Side-chain choices in a nanobody against a bacterial anti-sigma factor antagonist

The starting design was a 125-residue nanobody that sat with all three of its binding loops, the CDRs, against a bacterial anti-sigma factor antagonist. The structures and outcomes that follow are a model's predictions, plausible but never measured.

Target sequence: MNLKINSEEKNNIGVIIVEGEIDMFTSPGLRNKLLPYFKEKIKGIIVDLSGVLFMDSSGIATLVEGLQWSKKNNKDFILTGLGKNVLNSLSLTKLDNVFNIKKDFDDAYKILCKR

Starting nanobody: EVQLVESGGGLVQPGGSLRLSCAASGFSISLYYMSWVRQAPGKGLEWIGRISQLGTTNYNPSLKSLVTISRDNSKNTLYLQMNSLRAEDTATYYCAKISGGVADSGGKFAGMDYWGQGTTVTVSS

Backbone model:
Amino acid sequence: MNLKINSEEKNNIGVIIVEGEIDMFTSPGLRNKLLPYFKEKIKGIIVDLSGVLFMDSSGIATLVEGLQWSKKNNKDFILTGLGKNVLNSLSLTKLDNVFNIKKDFDDAYKILCKR
Amino acid sequence: EVQLVESGGGLVQPGGSLRLSCAASGFSISLYYMSWVRQAPGKGLEWIGRISQLGTTNYNPSLKSLVTISRDNSKNTLYLQMNSLRAEDTATYYCAKISGGVADSGGKFAGMDYWGQGTTVTVSS
């Protein structure tokens, strides 16, 4: 399997940890973990990408769906642990200035716990 | 406050086995990559391996057959099992918490922001 995903809720925060490659064959799995949170009464979602080496346009589109949810509902959608390749992919589309990006879980969690 | 405390070191005969422990406090090891490194007397740091948040291990190819990294999330403890020990395995062994992206192939030591005090293993007849 080229993608491992764990998802759990902690203190009304959706936490998704992703390992592997996110492309058109694997991004549906990520989307399946995100969709339930869009209907829940939660503070926000943290997507930890520290184990992700590669992400194509389908993966980016899936993350944009989470960003759209956060803006529509005045919630937080935070990406953590971005490696150089993933950050470069976002930078080429100027989405690095649009997503809330933090170094790690603790930095993201502190933001969400203050709400 | 983040703390990492290694234990289980000591004197062991060549060919022997030893399991090192790394007790973590101030954070959950299930949310971070964790790593083992070592430093032999008079030598630089040598990367042993790491374990992901999801349990996936990655090892230094030269040590892969001799070591196993595992963890017990309920005890917030990381382990290093070492087998077939030789004199050259004499070193101080450290565990480390890794922050940030680790999928970058150049990042064996990257992101190690907290280290333990180390535990010393001596392999001698």

Residues are numbered sequentially along each chain, without an antibody numbering scheme. In CDR1, L31 and Y32 rested on target residues D104 to D106, where a helix begins, and Y33 lay on the target loop at S50 and G51. CDR2 covered the target's strands, with S52 and T56 hydrogen-bonding to target E19. CDR3 bonded through its backbone to target S50 and G81. Each trial was made from, and compared with, the best design so far, called the incumbent.

Trial 1 combined L31→R and Y33→W in CDR1 and gave a better predicted binder, which became the incumbent. Leucine had touched only target F105; arginine kept that contact and added a salt bridge to target E8, despite the like charge of K10 nearby. Tryptophan stayed on target S50 and G51, and its larger ring also reached E19. Binder A103 lost its backbone bond to target S50 and some packing. Either substitution, or both, could have supplied the gain.

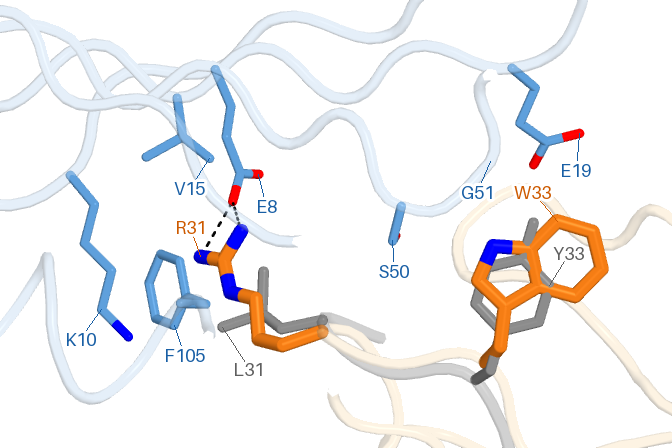
L31→R and Y33→W near target E8, E19, S50 and F105, with old side chains gray, new ones orange and target residues blue. In every panel, a dashed line is a polar contact in that particular model; the text follows the consensus of the predictions, so the two can differ.

In trial 2, R31→D made a much poorer predicted binder. The salt bridge to target E8 and the packing on F105 disappeared, the pose shifted, and aspartate ended up against target D106. A short, negative side chain probably fitted badly in a region flanked by two acids.

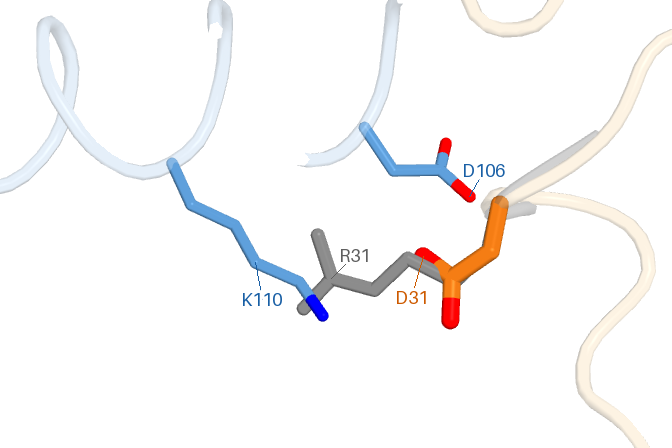
R31→D near target D106 and K110, with the old binder laid onto the new pose.

Trial 3, D104→Q in the binder's CDR3, left predicted binding about the same, and the incumbent stayed. Aspartate had lain against target G83 and K84 and bonded to the K84 backbone, whereas glutamine kept only G83. The contacts with K84 were apparently dispensable.

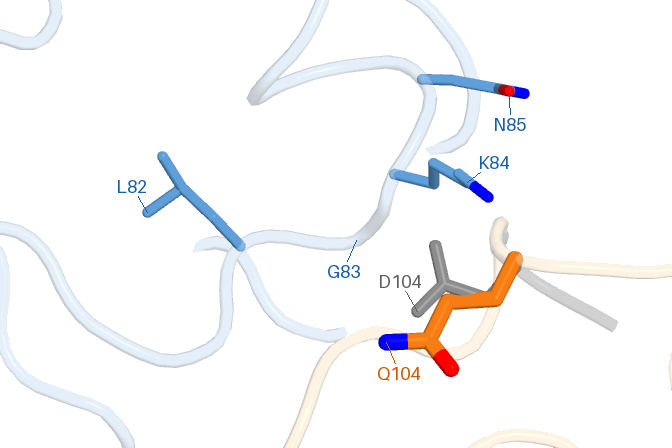
Binder D104→Q beside target L82, G83, K84 and N85.

Trial 4 paired G100→H with V102→H, and the result was a far poorer predicted binder. Glycine had only grazed the target, while H100 pressed on target K103. Position 102 traded its backbone bond to target S50 for bonds to G81 and L82. Other binder residues formed new bonds to target S50, but G101 lost its bond to target G81 and W33 lost packing. Two bulky rings may have been more than this stretch of CDR3 could accommodate.

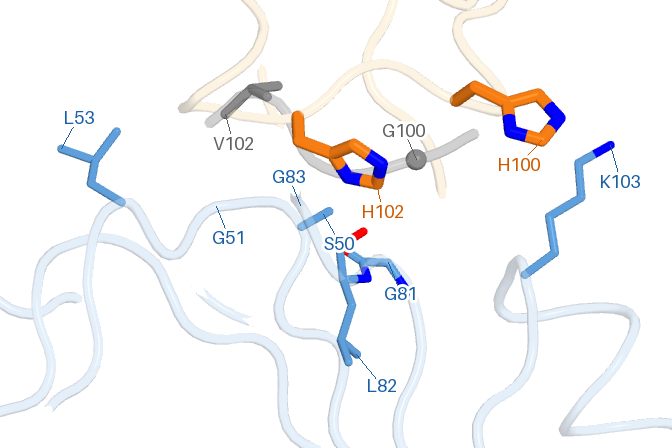
G100→H and V102→H among target S50, G81, L82, G83 and K103.

A much poorer predicted binder also came from trial 5, G100→N with D104→P. Asparagine leaned on target K103, and proline lay on target S50, G51 and L53, away from the aspartate's site. The bond from binder G101 to target G81 was again lost, as was one from binder Y32 to target D106. Replacing flexible glycine and adding rigid proline could each have reshaped the loop.

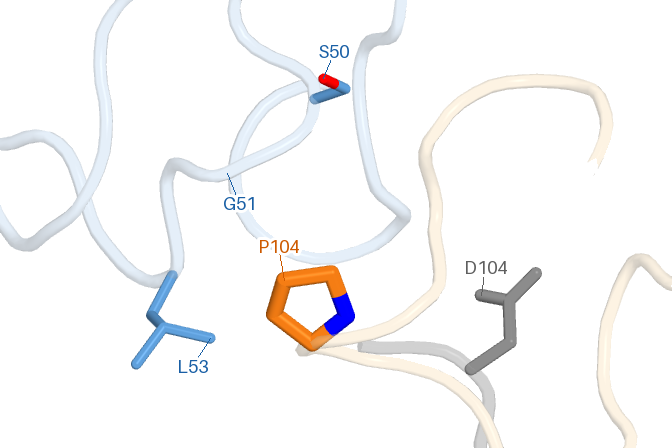
Binder D104→P near target S50, G51 and L53, with the old binder laid onto the new pose.

Trial 6 introduced T56→Q and D104→V, yielding a far poorer predicted binder. Threonine's hydroxyl had bonded to target K4 and E19, but the longer glutamine merely rested on K4. Valine moved to target S50 and G51, and binder W33 lost its packing there and on target E19. The damage could have begun at either position.

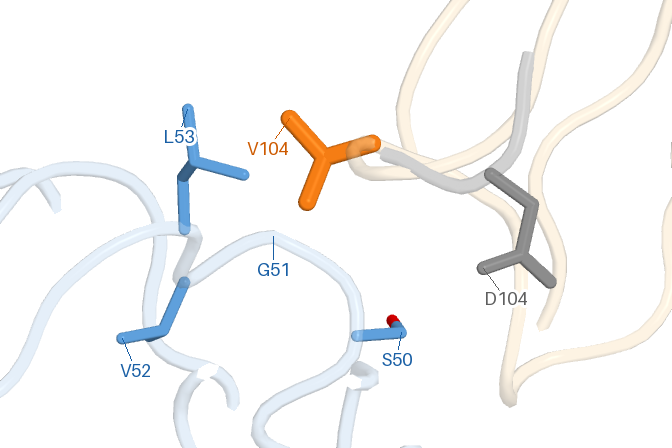
Binder D104→V by target S50 to L53, with the old binder overlaid on the new pose.

With R31→D and W33→Y, trial 7 produced a much poorer predicted binder. Arginine had engaged target E8 and F105, and tryptophan target E19, S50 and G51, but the variant could not be placed reliably. Since the aspartate alone had been very costly in trial 2, this said little about tyrosine at 33.

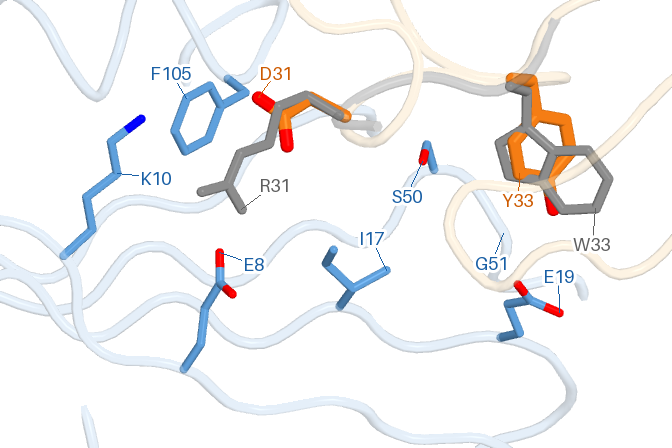
R31→D and W33→Y laid onto the earlier pose, near target E8, E19, S50 and F105.

Trial 8, Y32→E, was a far poorer predicted binder too. Tyrosine had packed against target D104 and D106 and bonded to both the side chain and backbone of D106. No dependable pose emerged for glutamate, which plausibly suffered from losing the ring and bringing a negative charge to two aspartates.

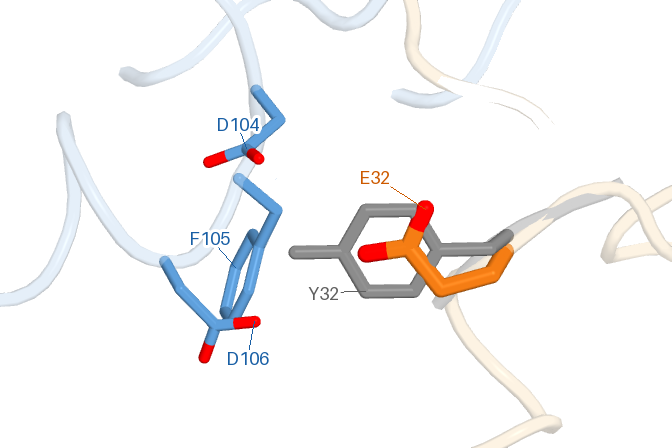
Y32→E laid onto the earlier pose, beside target D104, F105 and D106.

In trial 9, S52→R in CDR2 gave a much poorer predicted binder. Serine had hydrogen-bonded to target E19, and arginine, despite its complementary charge, hardly met that residue. The pose moved, costing binder W33 some packing and G101 its bond to target G81. The site probably lacked room for a long side chain.

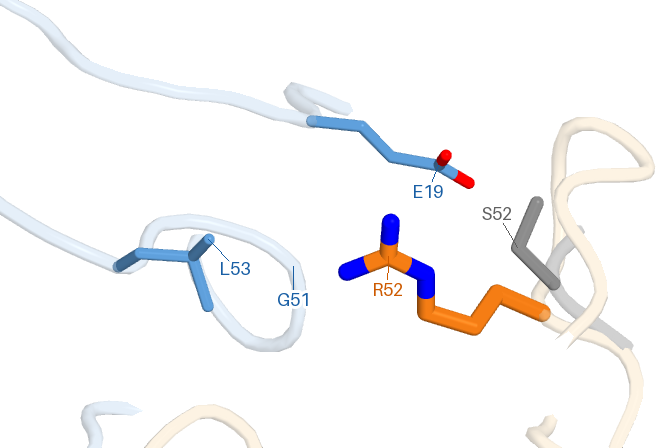
S52→R with target E19, G51 and L53.

Trial 10 joined L54→A to D104→L and made a far poorer predicted binder. L54 had spread across target K4, N6, I17 and E19, a strand surface that alanine's methyl group could hardly cover, while binder D104 had met target G83 and K84. The variant had no trustworthy pose, and the two effects could not be separated.

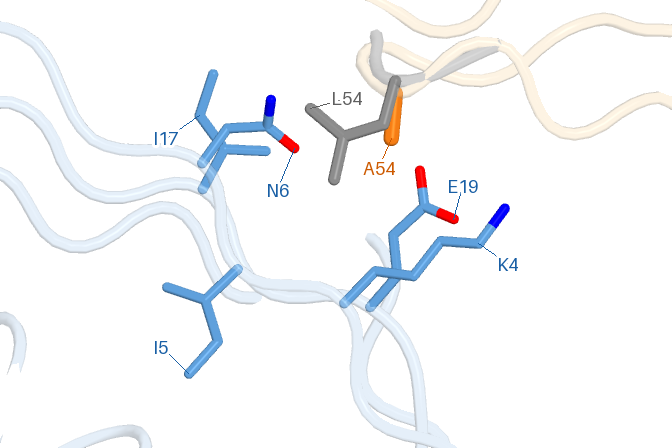
L54→A against target K4, I5, N6, I17 and E19.

The substitution in trial 11, R31→K, resulted in a much poorer predicted binder. Lysine retained the charge that had paired with target E8, yet the complex could not be modelled with confidence. Positive charge was evidently insufficient, and arginine's broad, flat end may have mattered beside target E8 and F105.

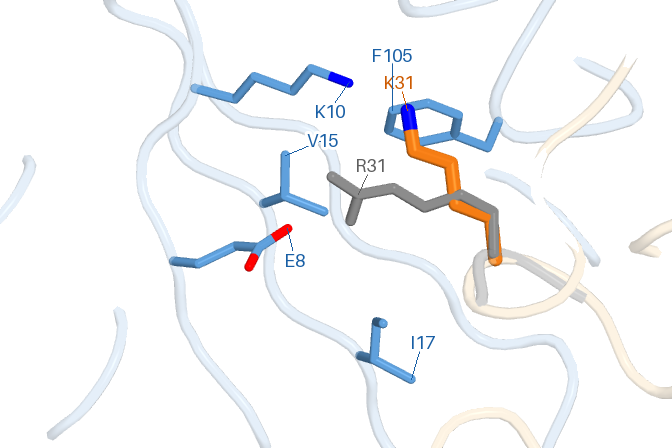
R31→K laid onto the earlier pose, near target E8, K10, V15 and F105.

Trial 12 tried S52→H, a far poorer predicted binder. It removed the hydroxyl that bonded to target E19, and its placement was uncertain. Together with the arginine result, this suggested that position 52 needed to stay small.

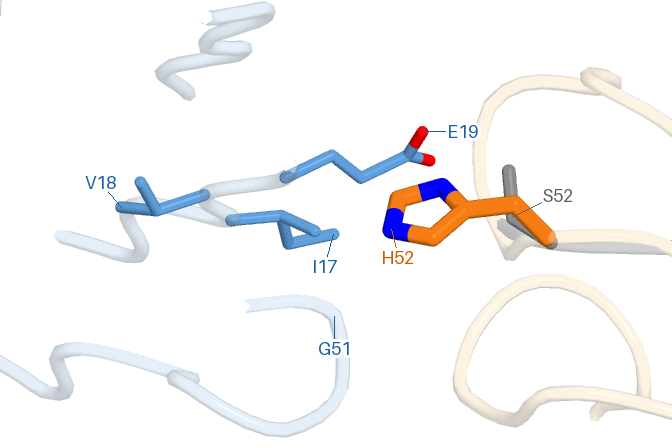
S52→H laid onto the earlier pose, near target I17, V18, E19 and G51.

Trial 13, R31→Y, gave a better predicted binder and a new incumbent, carrying Y31 and W33. Tyrosine replaced the salt bridge with a hydrogen bond to target E8 and packed against E8, K10, V15 and F105. A neutral ring likely suited this mix of charged and greasy residues, covering more of it without repelling K10. Among other adjustments, binder W33 gained a hydrogen bond to target S50, and binder D113 lost a salt bridge to target K103.

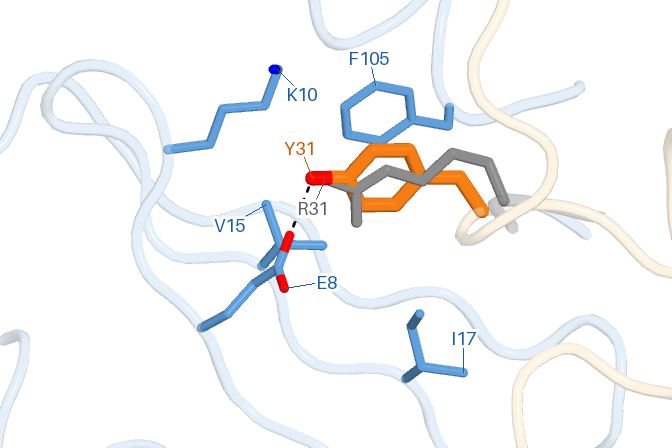
R31→Y among target E8, K10, V15, I17 and F105.

In trial 14, Y31→L made a poorer predicted binder. Leucine held on to target F105 but gave up E8, K10 and V15. With W33 unchanged, this isolated tyrosine's advantage over the starting residue, probably a matter of its reach and its hydroxyl.

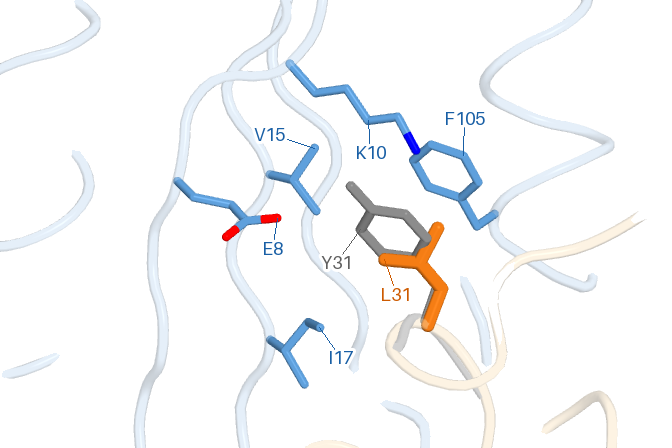
Y31→L among target E8, K10, V15, I17 and F105.

Trial 15, G101→N with A103→S, was an equally good predicted binder, or nearly so, and was not kept. Glycine had bonded only to target G81, whereas asparagine also bonded to the backbone of L49, S50 and V52. Serine lost alanine's backbone bond to target S50 and its packing on G51 and L53, and binder W33 and D104 lost bonds as well. Gains and losses may have cancelled.

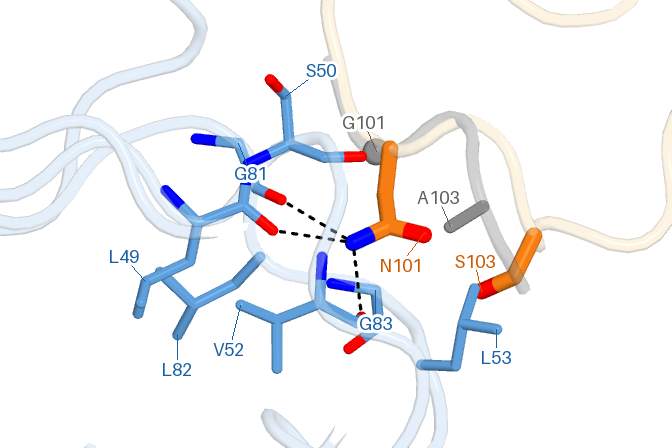
G101→N and A103→S near target L49, S50, V52, L53 and G81.

Predicted binding hardly changed in trial 16, with T56→S and A103→G, so the incumbent remained. Serine preserved threonine's bonds to target K4 and E19, suggesting that the hydroxyl was the useful part. Glycine only brushed the target loop that alanine had bonded to and packed against, at no evident net cost.

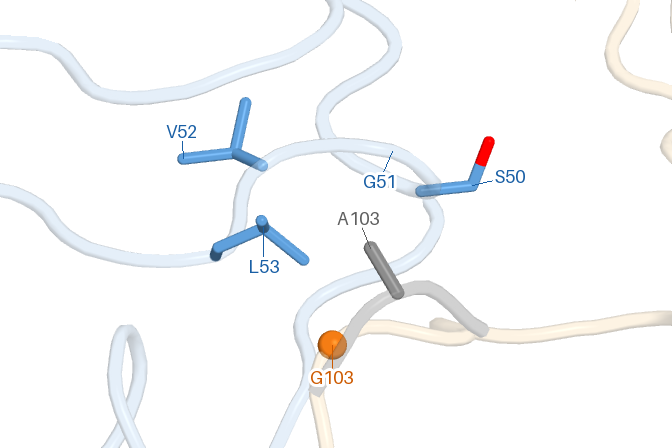
A103→G beside target S50, G51, V52 and L53.

Trial 17 combined G100→S and A103→T, giving a comparable predicted binder that did not displace the incumbent. Serine settled against target G81, which glycine had only skimmed. Threonine kept the packing on target G51 and L53, but positions 102 and 103 both lost their backbone bonds to target S50. Binder D113 regained its salt bridge to target K103, perhaps compensating.

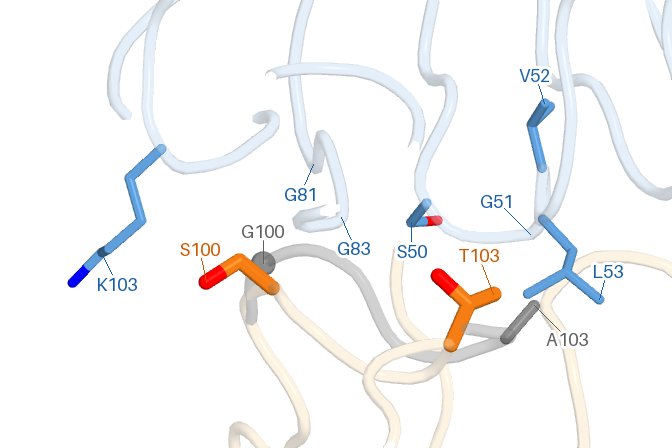
G100→S and A103→T near target S50, G51, L53, G81 and K103.

The best design overall was that of trial 13. It differed from the start by L31→Y and Y33→W and was a far better predicted binder, with a confidently modelled interface.

Final nanobody: EVQLVESGGGLVQPGGSLRLSCAASGFSISYYWMSWVRQAPGKGLEWIGRISQLGTTNYNPSLKSLVTISRDNSKNTLYLQMNSLRAEDTATYYCAKISGGVADSGGKFAGMDYWGQGTTVTVSS

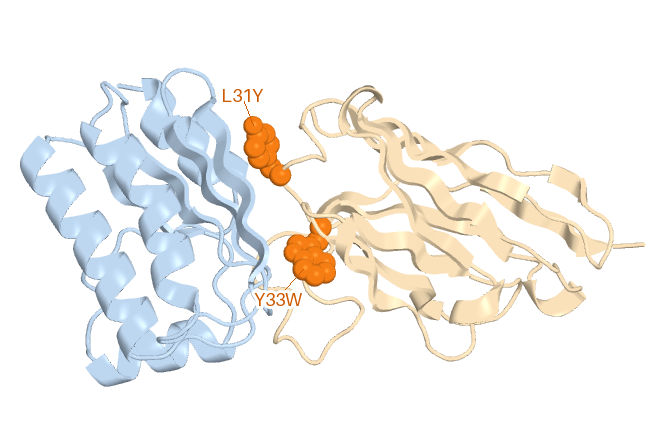
The whole final complex, with the target pale blue, the binder pale orange and the side chains that differ from the start as orange spheres.

Against this target, the predictions favor an aromatic CDR1: tyrosine at 31 to span target E8, K10, V15 and F105, and tyrosine at 32 against target D104 and D106. Tryptophan at 33 fits over target S50 and G51, though its own contribution was never isolated. In CDR2 they favor small hydroxyl side chains at 52 and 56 for target E19, and leucine at 54 across the strands, although the evidence for 54 and 56 comes only from paired substitutions.

CDR3 meets the target loops around S50 and G81 largely through its backbone, and it tolerated serine at 100, asparagine at 101, small residues at 103 and glutamine at 104 without net gain. The predictions disfavor acids at binder positions 31 and 32, lysine at 31 and bulk at 52. Larger residues at 100, histidine at 102, and proline or greasy side chains at 104 also call for caution, having appeared only in pairs that fared badly.